The target is the Holliday junction resolvase RusA, a prophage-encoded endonuclease from Deinococcus.

Target sequence: MLSLWIPGEALSLNNAYFNRRGGGRTLTPEGRAFKAHVKHLVLQERPALPARGRLALTLQFHGHWETKAGEPRRRDLSNAVKLLEDALFDALGMDDCRVRALSVTATQSDTPGMFVRLETI

Starting nanobody (VHH), numbered sequentially along the chain: QVQLQESGGGLVQAGGSLRLSCAASGSVISIAQVTWYRQAPGKQREWVATMYKSGNTFYASSVEGRFTLSRDNAKNTVYLQMNSLKPEDTAVYYCNLFLDPRQYWGQGTQVTVSS

Folding the sequences together gives this model.
């Protein structure tokens, strides 16, 4: 099982990628730095996960998801999920097709961070 | 329920050193992820350093090379050694303990660095 709290604000795809003419996406310097950080952390923590079978992935994004008035900020949760999931499975050297349960939440918090749990089903 | 108590804050001149302590009420430091945050007046709370349960440590770029995390499992305590302190390190320092799925917070300890 992998269970981590990763301090810091989630990076959106708007800040992580830019679109190329003719299709495709390219990582910004910020997106590359985020993926490198996640990879370094995952490799140092070295979770004991089986090479085969189904996985459950739990992601919680804590931070400034709401305005002071309590309205949703213009932050796309699915973009944050894609960036973090890509970074995580790239670091693990695993195929994300093994994920058969996915739980994602965004939580307003003065303490920015990302909770990541990856476990066998 | 886990209770955390920070200590070791105070007034120090720039270039000086302080050691902060975060003592937990249970034998949990060896199985928890421990994070220090700080908050200066009028600013958002910022990440300082994290020790994962493996013992691996990570630091914010603003403190790397100056601050060192350590733990004493027998005393159920995590330490933040702060060297080469700067006025911009002035803040209330909070200890956070993550035991999946819960987080626990101390009350904070004030660190003031004079020029």
């Amino acid at each position: 099982m992998l269970s981590l709290w990763i301090p810091g604000e989630a990076l959106s795809l708007n800040n992580a990628y830019f679109n190329r003419r003719g299709g495709g996406r390219t990582l910004t310097p910020e997106g590359r730095a985020f993926k490198a950080h996640v990879k370094h952390l995952v490799l140092q923590e070295r979770p004991a996960l089986p090479a085969r079978g189904r996985l459950a992935l739990t992601l919680q994004f804590h931070g400034h998801w709401e305005t002071k008035a309590g309205e949703p900020r213009r932050r796309d949760l699915s973009n944050a999920v894609k960036l973090l999931e890509d970074a995580l499975f790239d670091a693990l050297g695993m195929d994300d097709c093994r994920v058969r349960a996915l739980s994602v939440t965004a939580t307003q918090s003065d303490t920015p961070g990302m909770f990541v749990r990856l476990e066998t089903i | 329920q886990v209770q955390l108590q920070e200590s070791g804050g105070g007034l120090v001149q720039a270039g000086g050193s302080l050691r902060l302590s975060c003592a937990a009420s249970g034998s949990v430091i060896s199985i928890a992820q421990v994070t220090w945050y700080r908050q200066a007046p009028g600013k958002q709370r910022e990440w300082v350093a994290t020790m994962y349960k493996s013992g691996n440590t990570f630091y914010a770029s603003s403190v790397e090379g100056r601050f060192t995390l350590s733990r004493d499992n027998a005393k159920n305590t995590v330490y933040l050694q702060m060297n080469s302190l700067k006025p911009e390190d002035t803040a209330v320092y909070y200890c956070n303990l993550f035991l999946d799925p819960r987080q626990y917070w101390g009350q904070g300890t004030q660190v003031t660095v004079s020029s």

All structures here are computed models, so every binding outcome is a prediction rather than a measurement.

## Step 1: Y52->W

Judged against the starting design, our first parent, the Y52->W variant's predicted hold on the target is looser. Y52, in CDR2, lies against target L4, L41 and E45 and hydrogen bonds to the backbone of target W5. Tryptophan keeps that packing but bonds to the backbone of target Q44 instead. Losing the hydroxyl's link to the W5 strand may cost more than the larger ring gains.

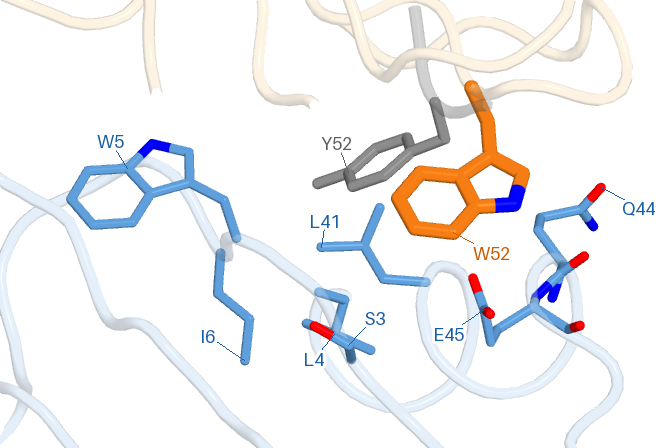
Y52->W near target S3, L4, W5, I6, L41, Q44 and E45, with the old side chain gray, the new one orange and target residues blue. Only one of the repeated predictions is pictured each time, with dashes for its possible hydrogen bonds; a bond that most other predictions lack is treated as absent in the text.

## Step 2: Y52->F + F98->Y + D100->N

The modeled interaction suffers with Y52->F + F98->Y + D100->N. Lacking a hydroxyl, F52 loses the bond to target W5 and settles against target H40, L41 and Q44. In CDR3, Y98 retains only target W5, while neutral N100 gives up the salt bridge to target R117 and the hydrogen bond to target S3. The lost polar contacts are a plausible cause, though no single replacement can be blamed.

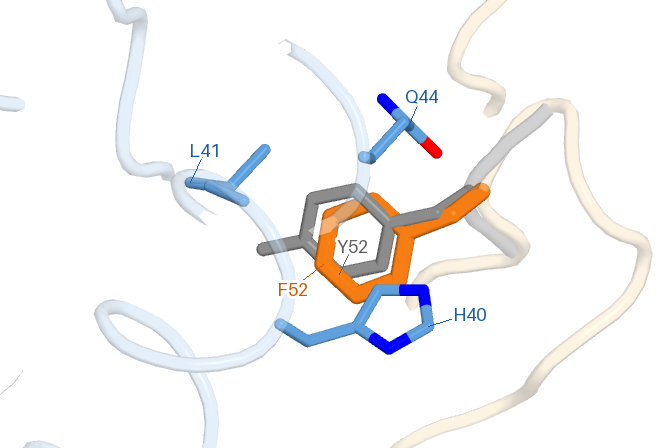
Y52->F with target H40, L41 and Q44, the old binder overlaid on the new pose.

## Step 3: Q33->K + F98->H + Q103->E

If Q33->K + F98->H + Q103->E is introduced, the prediction is severely impaired binding. In the parent, Q33 in CDR1 bonds to the backbone of target W5, F98 lies against target L4, W5 and F115, and Q103 in CDR3 grazes that same tryptophan. Added charge and polarity may suit this hydrophobic patch poorly, but the variant cannot be placed reliably enough to tell.

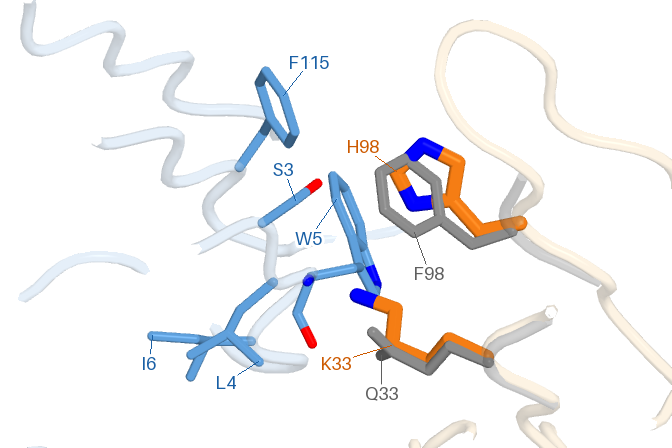
F98->H and Q33->K overlaid on the parent's pose, with target S3, L4, W5, I6 and F115.

## Step 4: Y52->K

Compared with the parent, Y52->K is predicted to hold the target far more loosely. No dependable pose emerges, so the new contacts are unknown. A likely difficulty is that a flexible, charged side chain replaces a ring lying against target L4 and L41, and nearby target E45 apparently does not compensate.

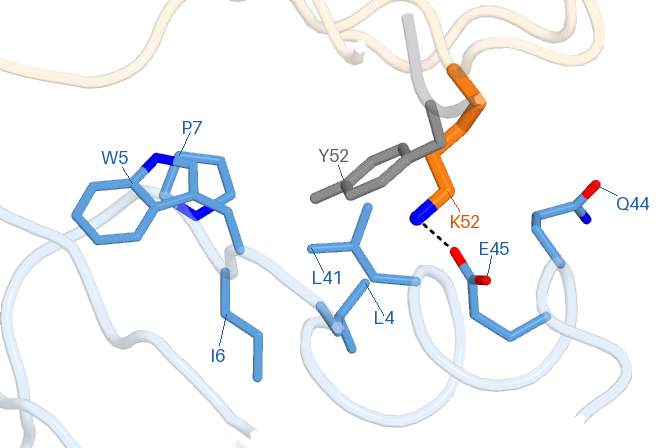
Y52->K with target L4, W5, I6, P7, L41, Q44 and E45.

## Step 5: Y52->V + S54->R + F98->V

The computed interaction suffers under Y52->V + S54->R + F98->V. The binder shifts, V52 reaches only target L41 and Q44, and V98 has no lasting contact. S54 in CDR2 hydrogen bonds to target E45, whereas R54 rests on target Q44, near the like charge of target R46. Binder D100 also loses its bonds to target S3 and R117. Reduced packing and repulsion could both contribute.

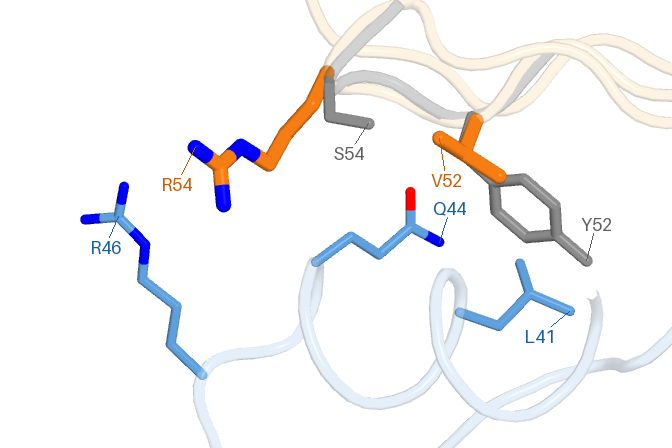
Y52->V and S54->R with target L41, Q44 and R46, the old binder overlaid on the new pose.

## Step 6: Y52->E + F58->L + D100->N

With Y52->E + F58->L + D100->N, the predicted verdict is a large impairment. These replacements remove the CDR2 rings that cover target L41, along with the charge that pairs with target R117. A glutamate near target E45 might also be repelled, but the pose is too uncertain to confirm this.

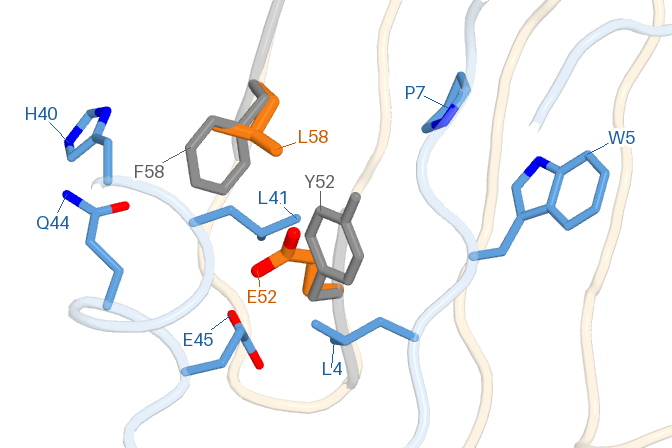
Y52->E and F58->L overlaid on the parent's pose, with target L4, W5, P7, H40, L41, Q44 and E45.

## Step 7: Q33->N

Against the parent, the Q33->N variant's predicted hold is far firmer. Asparagine is one methylene shorter and gives up glutamine's bond to the target W5 backbone without finding a steady partner. The binder repositions: its Y37 meets target P112, Y52 meets target H37, and N56 hydrogen bonds to target H40. Meanwhile Y37 loses its bond to target W5, and F98 leaves target W5 and F115.

The gain therefore seems to come from the new pose, which the longer glutamine may have discouraged. This variant becomes the parent.

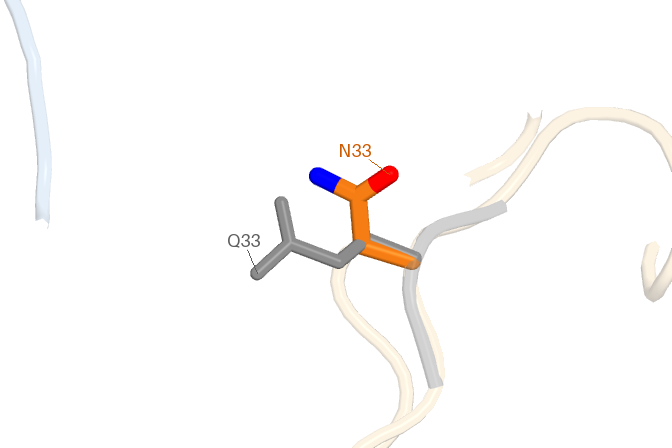
Q33->N with the old binder overlaid on the new pose and no target residue close enough to draw.

## Step 8: Y52->W + S54->D + F58->W

The modeled interaction suffers badly with Y52->W + S54->D + F58->W. W52 loses tyrosine's hydrogen bond to target H37, though W58 forms one there, and D54 bonds to target H40 and Q44, which serine only brushes. Binder S61 leaves target E30. The contacts do not readily explain so large a drop, although the bulky rings may fit poorly together.

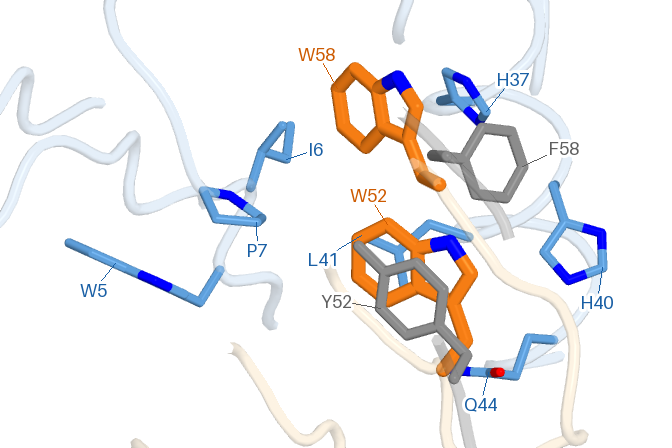
Y52->W and F58->W with target W5, I6, P7, H37, H40, L41 and Q44.

## Step 9: Q103->H

If Q103->H is introduced, binding is expected to be impaired. Q103 has no stable partner, whereas histidine rests on target W5, as does binder F98 once more. Binder S61 loses target E30, but the contacts are mostly gains and leave the decline unexplained.

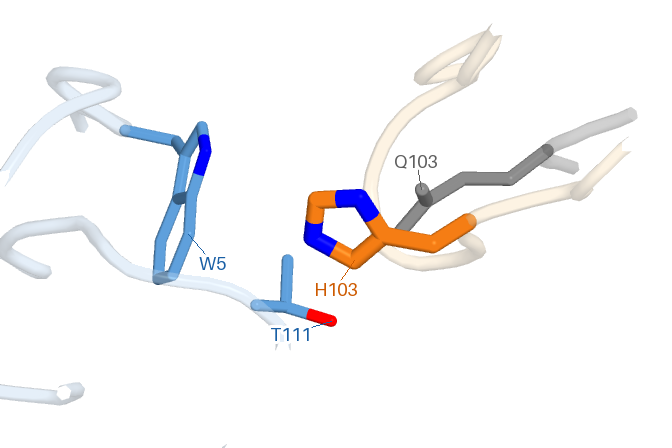
Q103->H with target W5 and T111.

## Step 10: Y52->G + N56->F + F98->Y

Relative to the parent, Y52->G + N56->F + F98->Y has a firmer predicted hold. Glycine vacates the ring's place against target H37, H40 and L41, while F56 in CDR2 trades a hydrogen bond to target H40 for packing across target H40, L41 and Q44. The pose shifts, and Y98 reaches target L4 and W5. Binder N33 now bonds to target Q44, and Y37 to target W5.

Position 56 seems to take over covering the helix from position 52, although the replacements are not tested separately. All three carry forward.

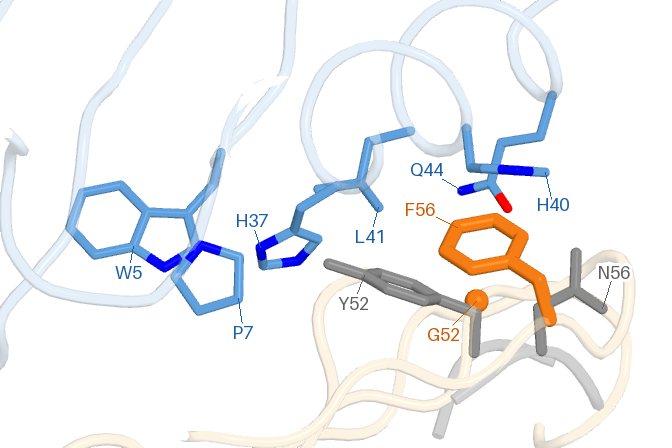
Y52->G and N56->F with target W5, P7, H37, H40, L41 and Q44.

## Step 11: N33->G + T35->K + G52->P

The predicted interaction suffers heavily with N33->G + T35->K + G52->P, and no trustworthy pose results. Glycine cannot keep N33's bond to target Q44, lysine puts a long, charged side chain where T35 in CDR1 meets target P7, and proline restricts the CDR2 backbone. Any of these could be responsible.

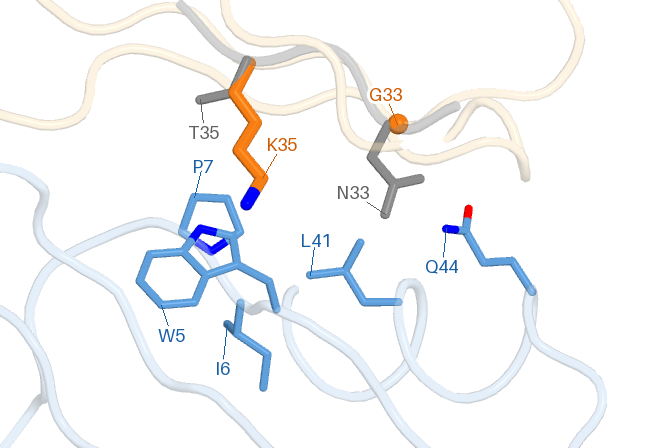
N33->G and T35->K overlaid on the parent's pose, with target W5, I6, P7, L41 and Q44.

## Step 12: F56->K + F58->P + Y98->F

For F56->K + F58->P + Y98->F, the computed verdict is a large impairment. K56 only skims target Q44, abandoning H40 and L41 on the same helix. Of F58's target partners A36, H37 and H40, proline keeps just H37. Since F98 still meets target L4 and W5, the lost helix packing is the likelier cause.

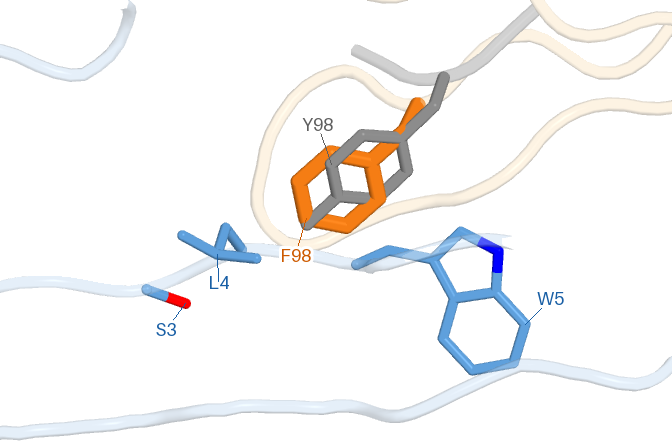
Y98->F with target S3, L4 and W5.

## Step 13: K53->R + F58->P + Y98->F

The K53->R + F58->P + Y98->F variant's predicted hold is far looser than the parent's, and its placement is unresolved. Arginine preserves the charge that K53 in CDR2 offers target E45, and phenylalanine preserves a ring at 98. Proline is the main suspect, since it removes both a broad side chain and a backbone NH, but its effect is not isolated.

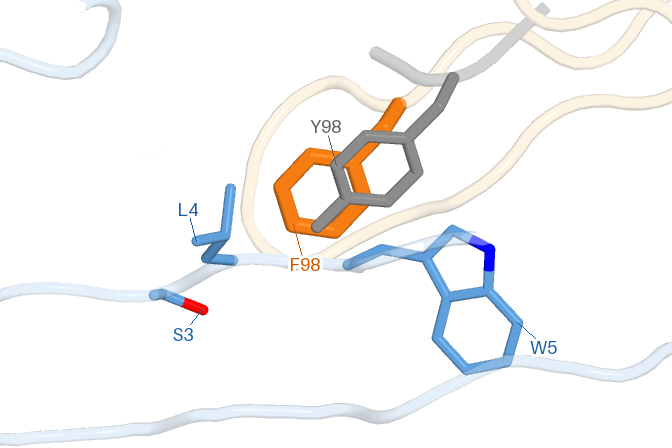
Y98->F beside target S3, L4 and W5.

## Step 14: F58->M

The modeled interaction is essentially unaffected by F58->M. Methionine covers target A36, H37 and H40 just as phenylalanine does, suggesting that a flexible hydrophobic chain can stand in for the ring. The parent stays.

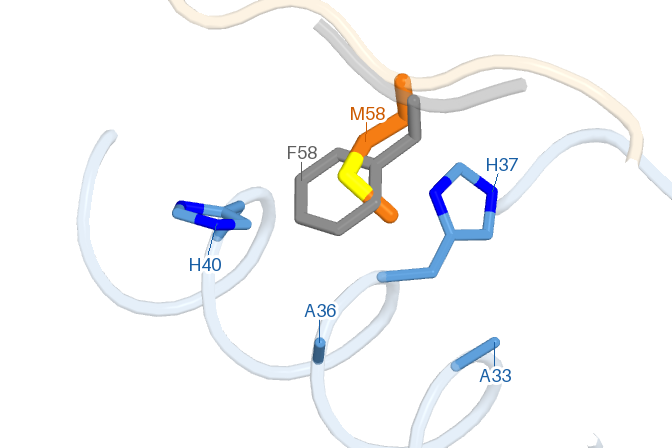
F58->M with target A33, A36, H37 and H40.

## Step 15: P101->D

If P101->D is introduced, the prediction is no real change. P101 in CDR3 has no steady contact, while aspartate hydrogen bonds to target S3 and forms a salt bridge with target R117. However, binder D100 loses its own bond to target S3 and F58 leaves target A36, so the changes may cancel. The parent is retained.

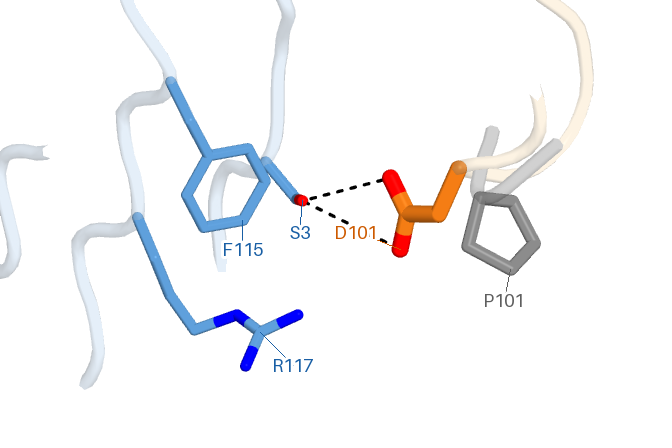
P101->D with target S3, F115 and R117.

## Step 16: T50->G + F56->Y + D100->K

Judged against the parent, T50->G + F56->Y + D100->K has a much looser predicted hold. G50 in CDR2 loses threonine's contact with target P7, and Y56 keeps only target H40. K100 pairs with target E45, where aspartate had bonded to target S3. In the shifted pose, binder K53 loses its salt bridge to target E45 and Y37 its bond to target W5, so the new charge pair may come at the expense of a better arrangement.

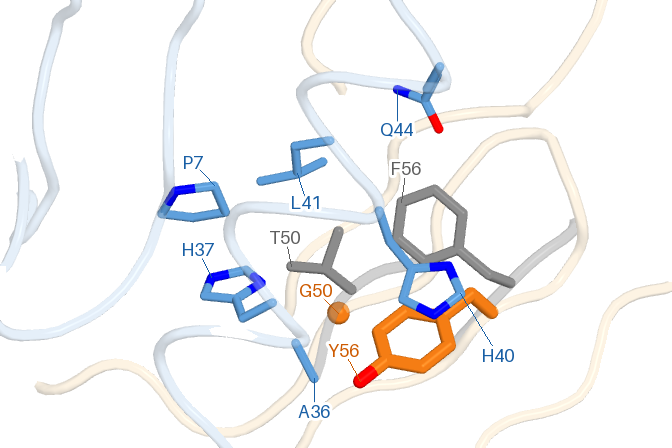
F56->Y and T50->G with target P7, A36, H37, H40, L41 and Q44.

## Step 17: F58->M + P101->D + Q103->H

The predicted interaction benefits from F58->M + P101->D + Q103->H. M58 keeps target H37 and exchanges target A36 and H40 for P7 and L41. D101 engages target S3, F115 and R117, and H103 rests on target W5, which glutamine only grazes. Binder T35 and T50 release target P7, and Y98 leaves target L4.

Alone, the first two replacements are neutral and the third is unfavorable in an earlier parent, so their value appears to depend on context. All three are kept.

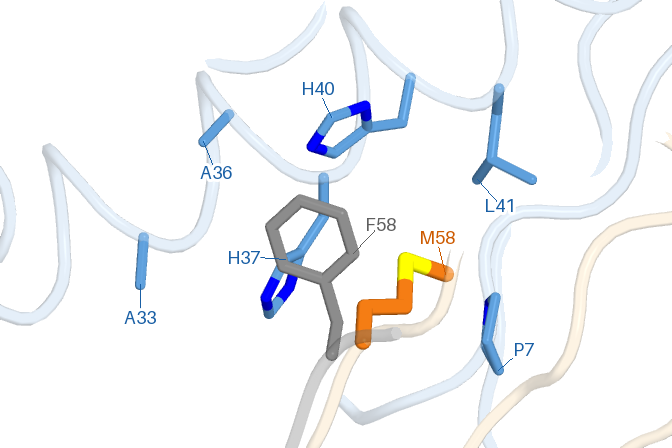
F58->M with target P7, A33, A36, H37, H40 and L41.

## Step 18: K53->R

With K53->R, the computed verdict is no appreciable change. Arginine preserves lysine's contacts with target Q44 and its salt bridge to target E45, adding a hydrogen bond to the target Q44 backbone. Either positive side chain seems to serve, and the parent keeps lysine.

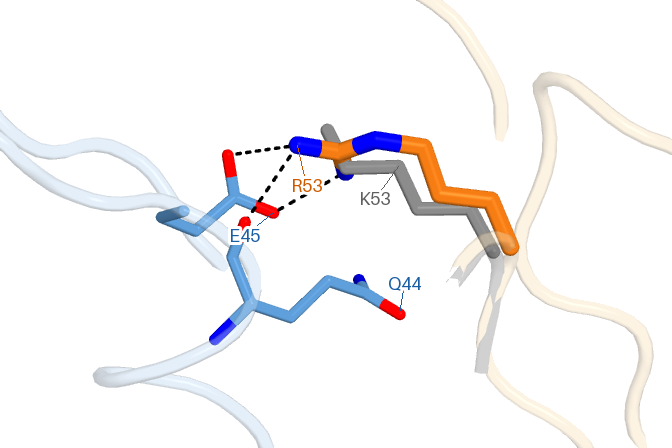
K53->R with target Q44 and E45.

## Step 19: F56->I

The F56->I variant's predicted hold is neither firmer nor looser than the parent's. Isoleucine keeps target H40 but loses target L41 and Q44. Binder M58 moves from target P7 to H40, T35 regains target P7, and D101 loses its salt bridge. Repacking by neighbors may offset the losses, and the parent stays.

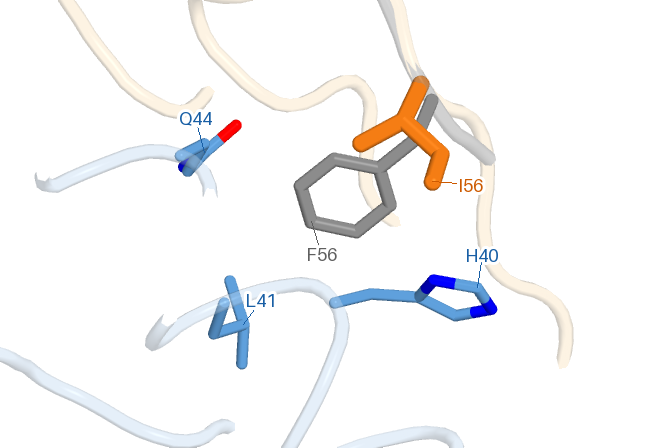
F56->I with target H40, L41 and Q44.

## The resulting design

The best design comes from step 17 and is predicted to bind far better than the start. It carries Q33->N + Y52->G + N56->F + F58->M + F98->Y + P101->D + Q103->H.

Final sequence: QVQLQESGGGLVQAGGSLRLSCAASGSVISIANVTWYRQAPGKQREWVATMGKSGFTMYASSVEGRFTLSRDNAKNTVYLQMNSLKPEDTAVYYCNLYLDDRHYWGQGTQVTVSS

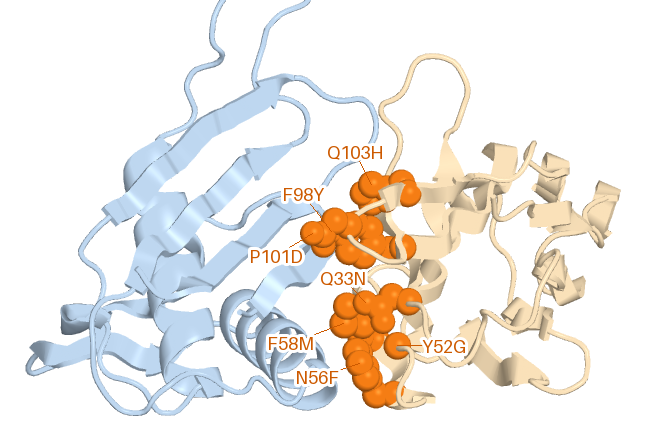
The whole final complex, with the target pale blue, the binder pale orange and side chains that differ from the start as orange spheres.

Along the target helix bearing H37, H40 and L41, the predictions favor hydrophobic binder side chains: phenylalanine or isoleucine at 56, and methionine or phenylalanine at 58. Toward target Q44 and E45 they favor polar partners, namely N33, S54 and a positive residue at 53. Asparagine in place of glutamine at 33 is the clearest single gain.

Around target W5, the favored design places rings at 98 and 103, with D101 serving target S3, F115 and R117. The binder's framework contributes too: Y37 bonds to target W5, W47 covers target P7, G8 and H37, W105 meets target T111, and the binder's own Q44 meets target H64.

The predictions discourage tryptophan or lysine at 52 in the starting pose, although glycine is accommodated there alongside F56 and Y98. They also disfavor combinations with proline at 52 or 58, or lysine at 33, 35, 56 or 100, though none of those is tested alone. Overall, they favor covering both the target's helix and its W5 strand, and an added contact alone does not guarantee a predicted gain.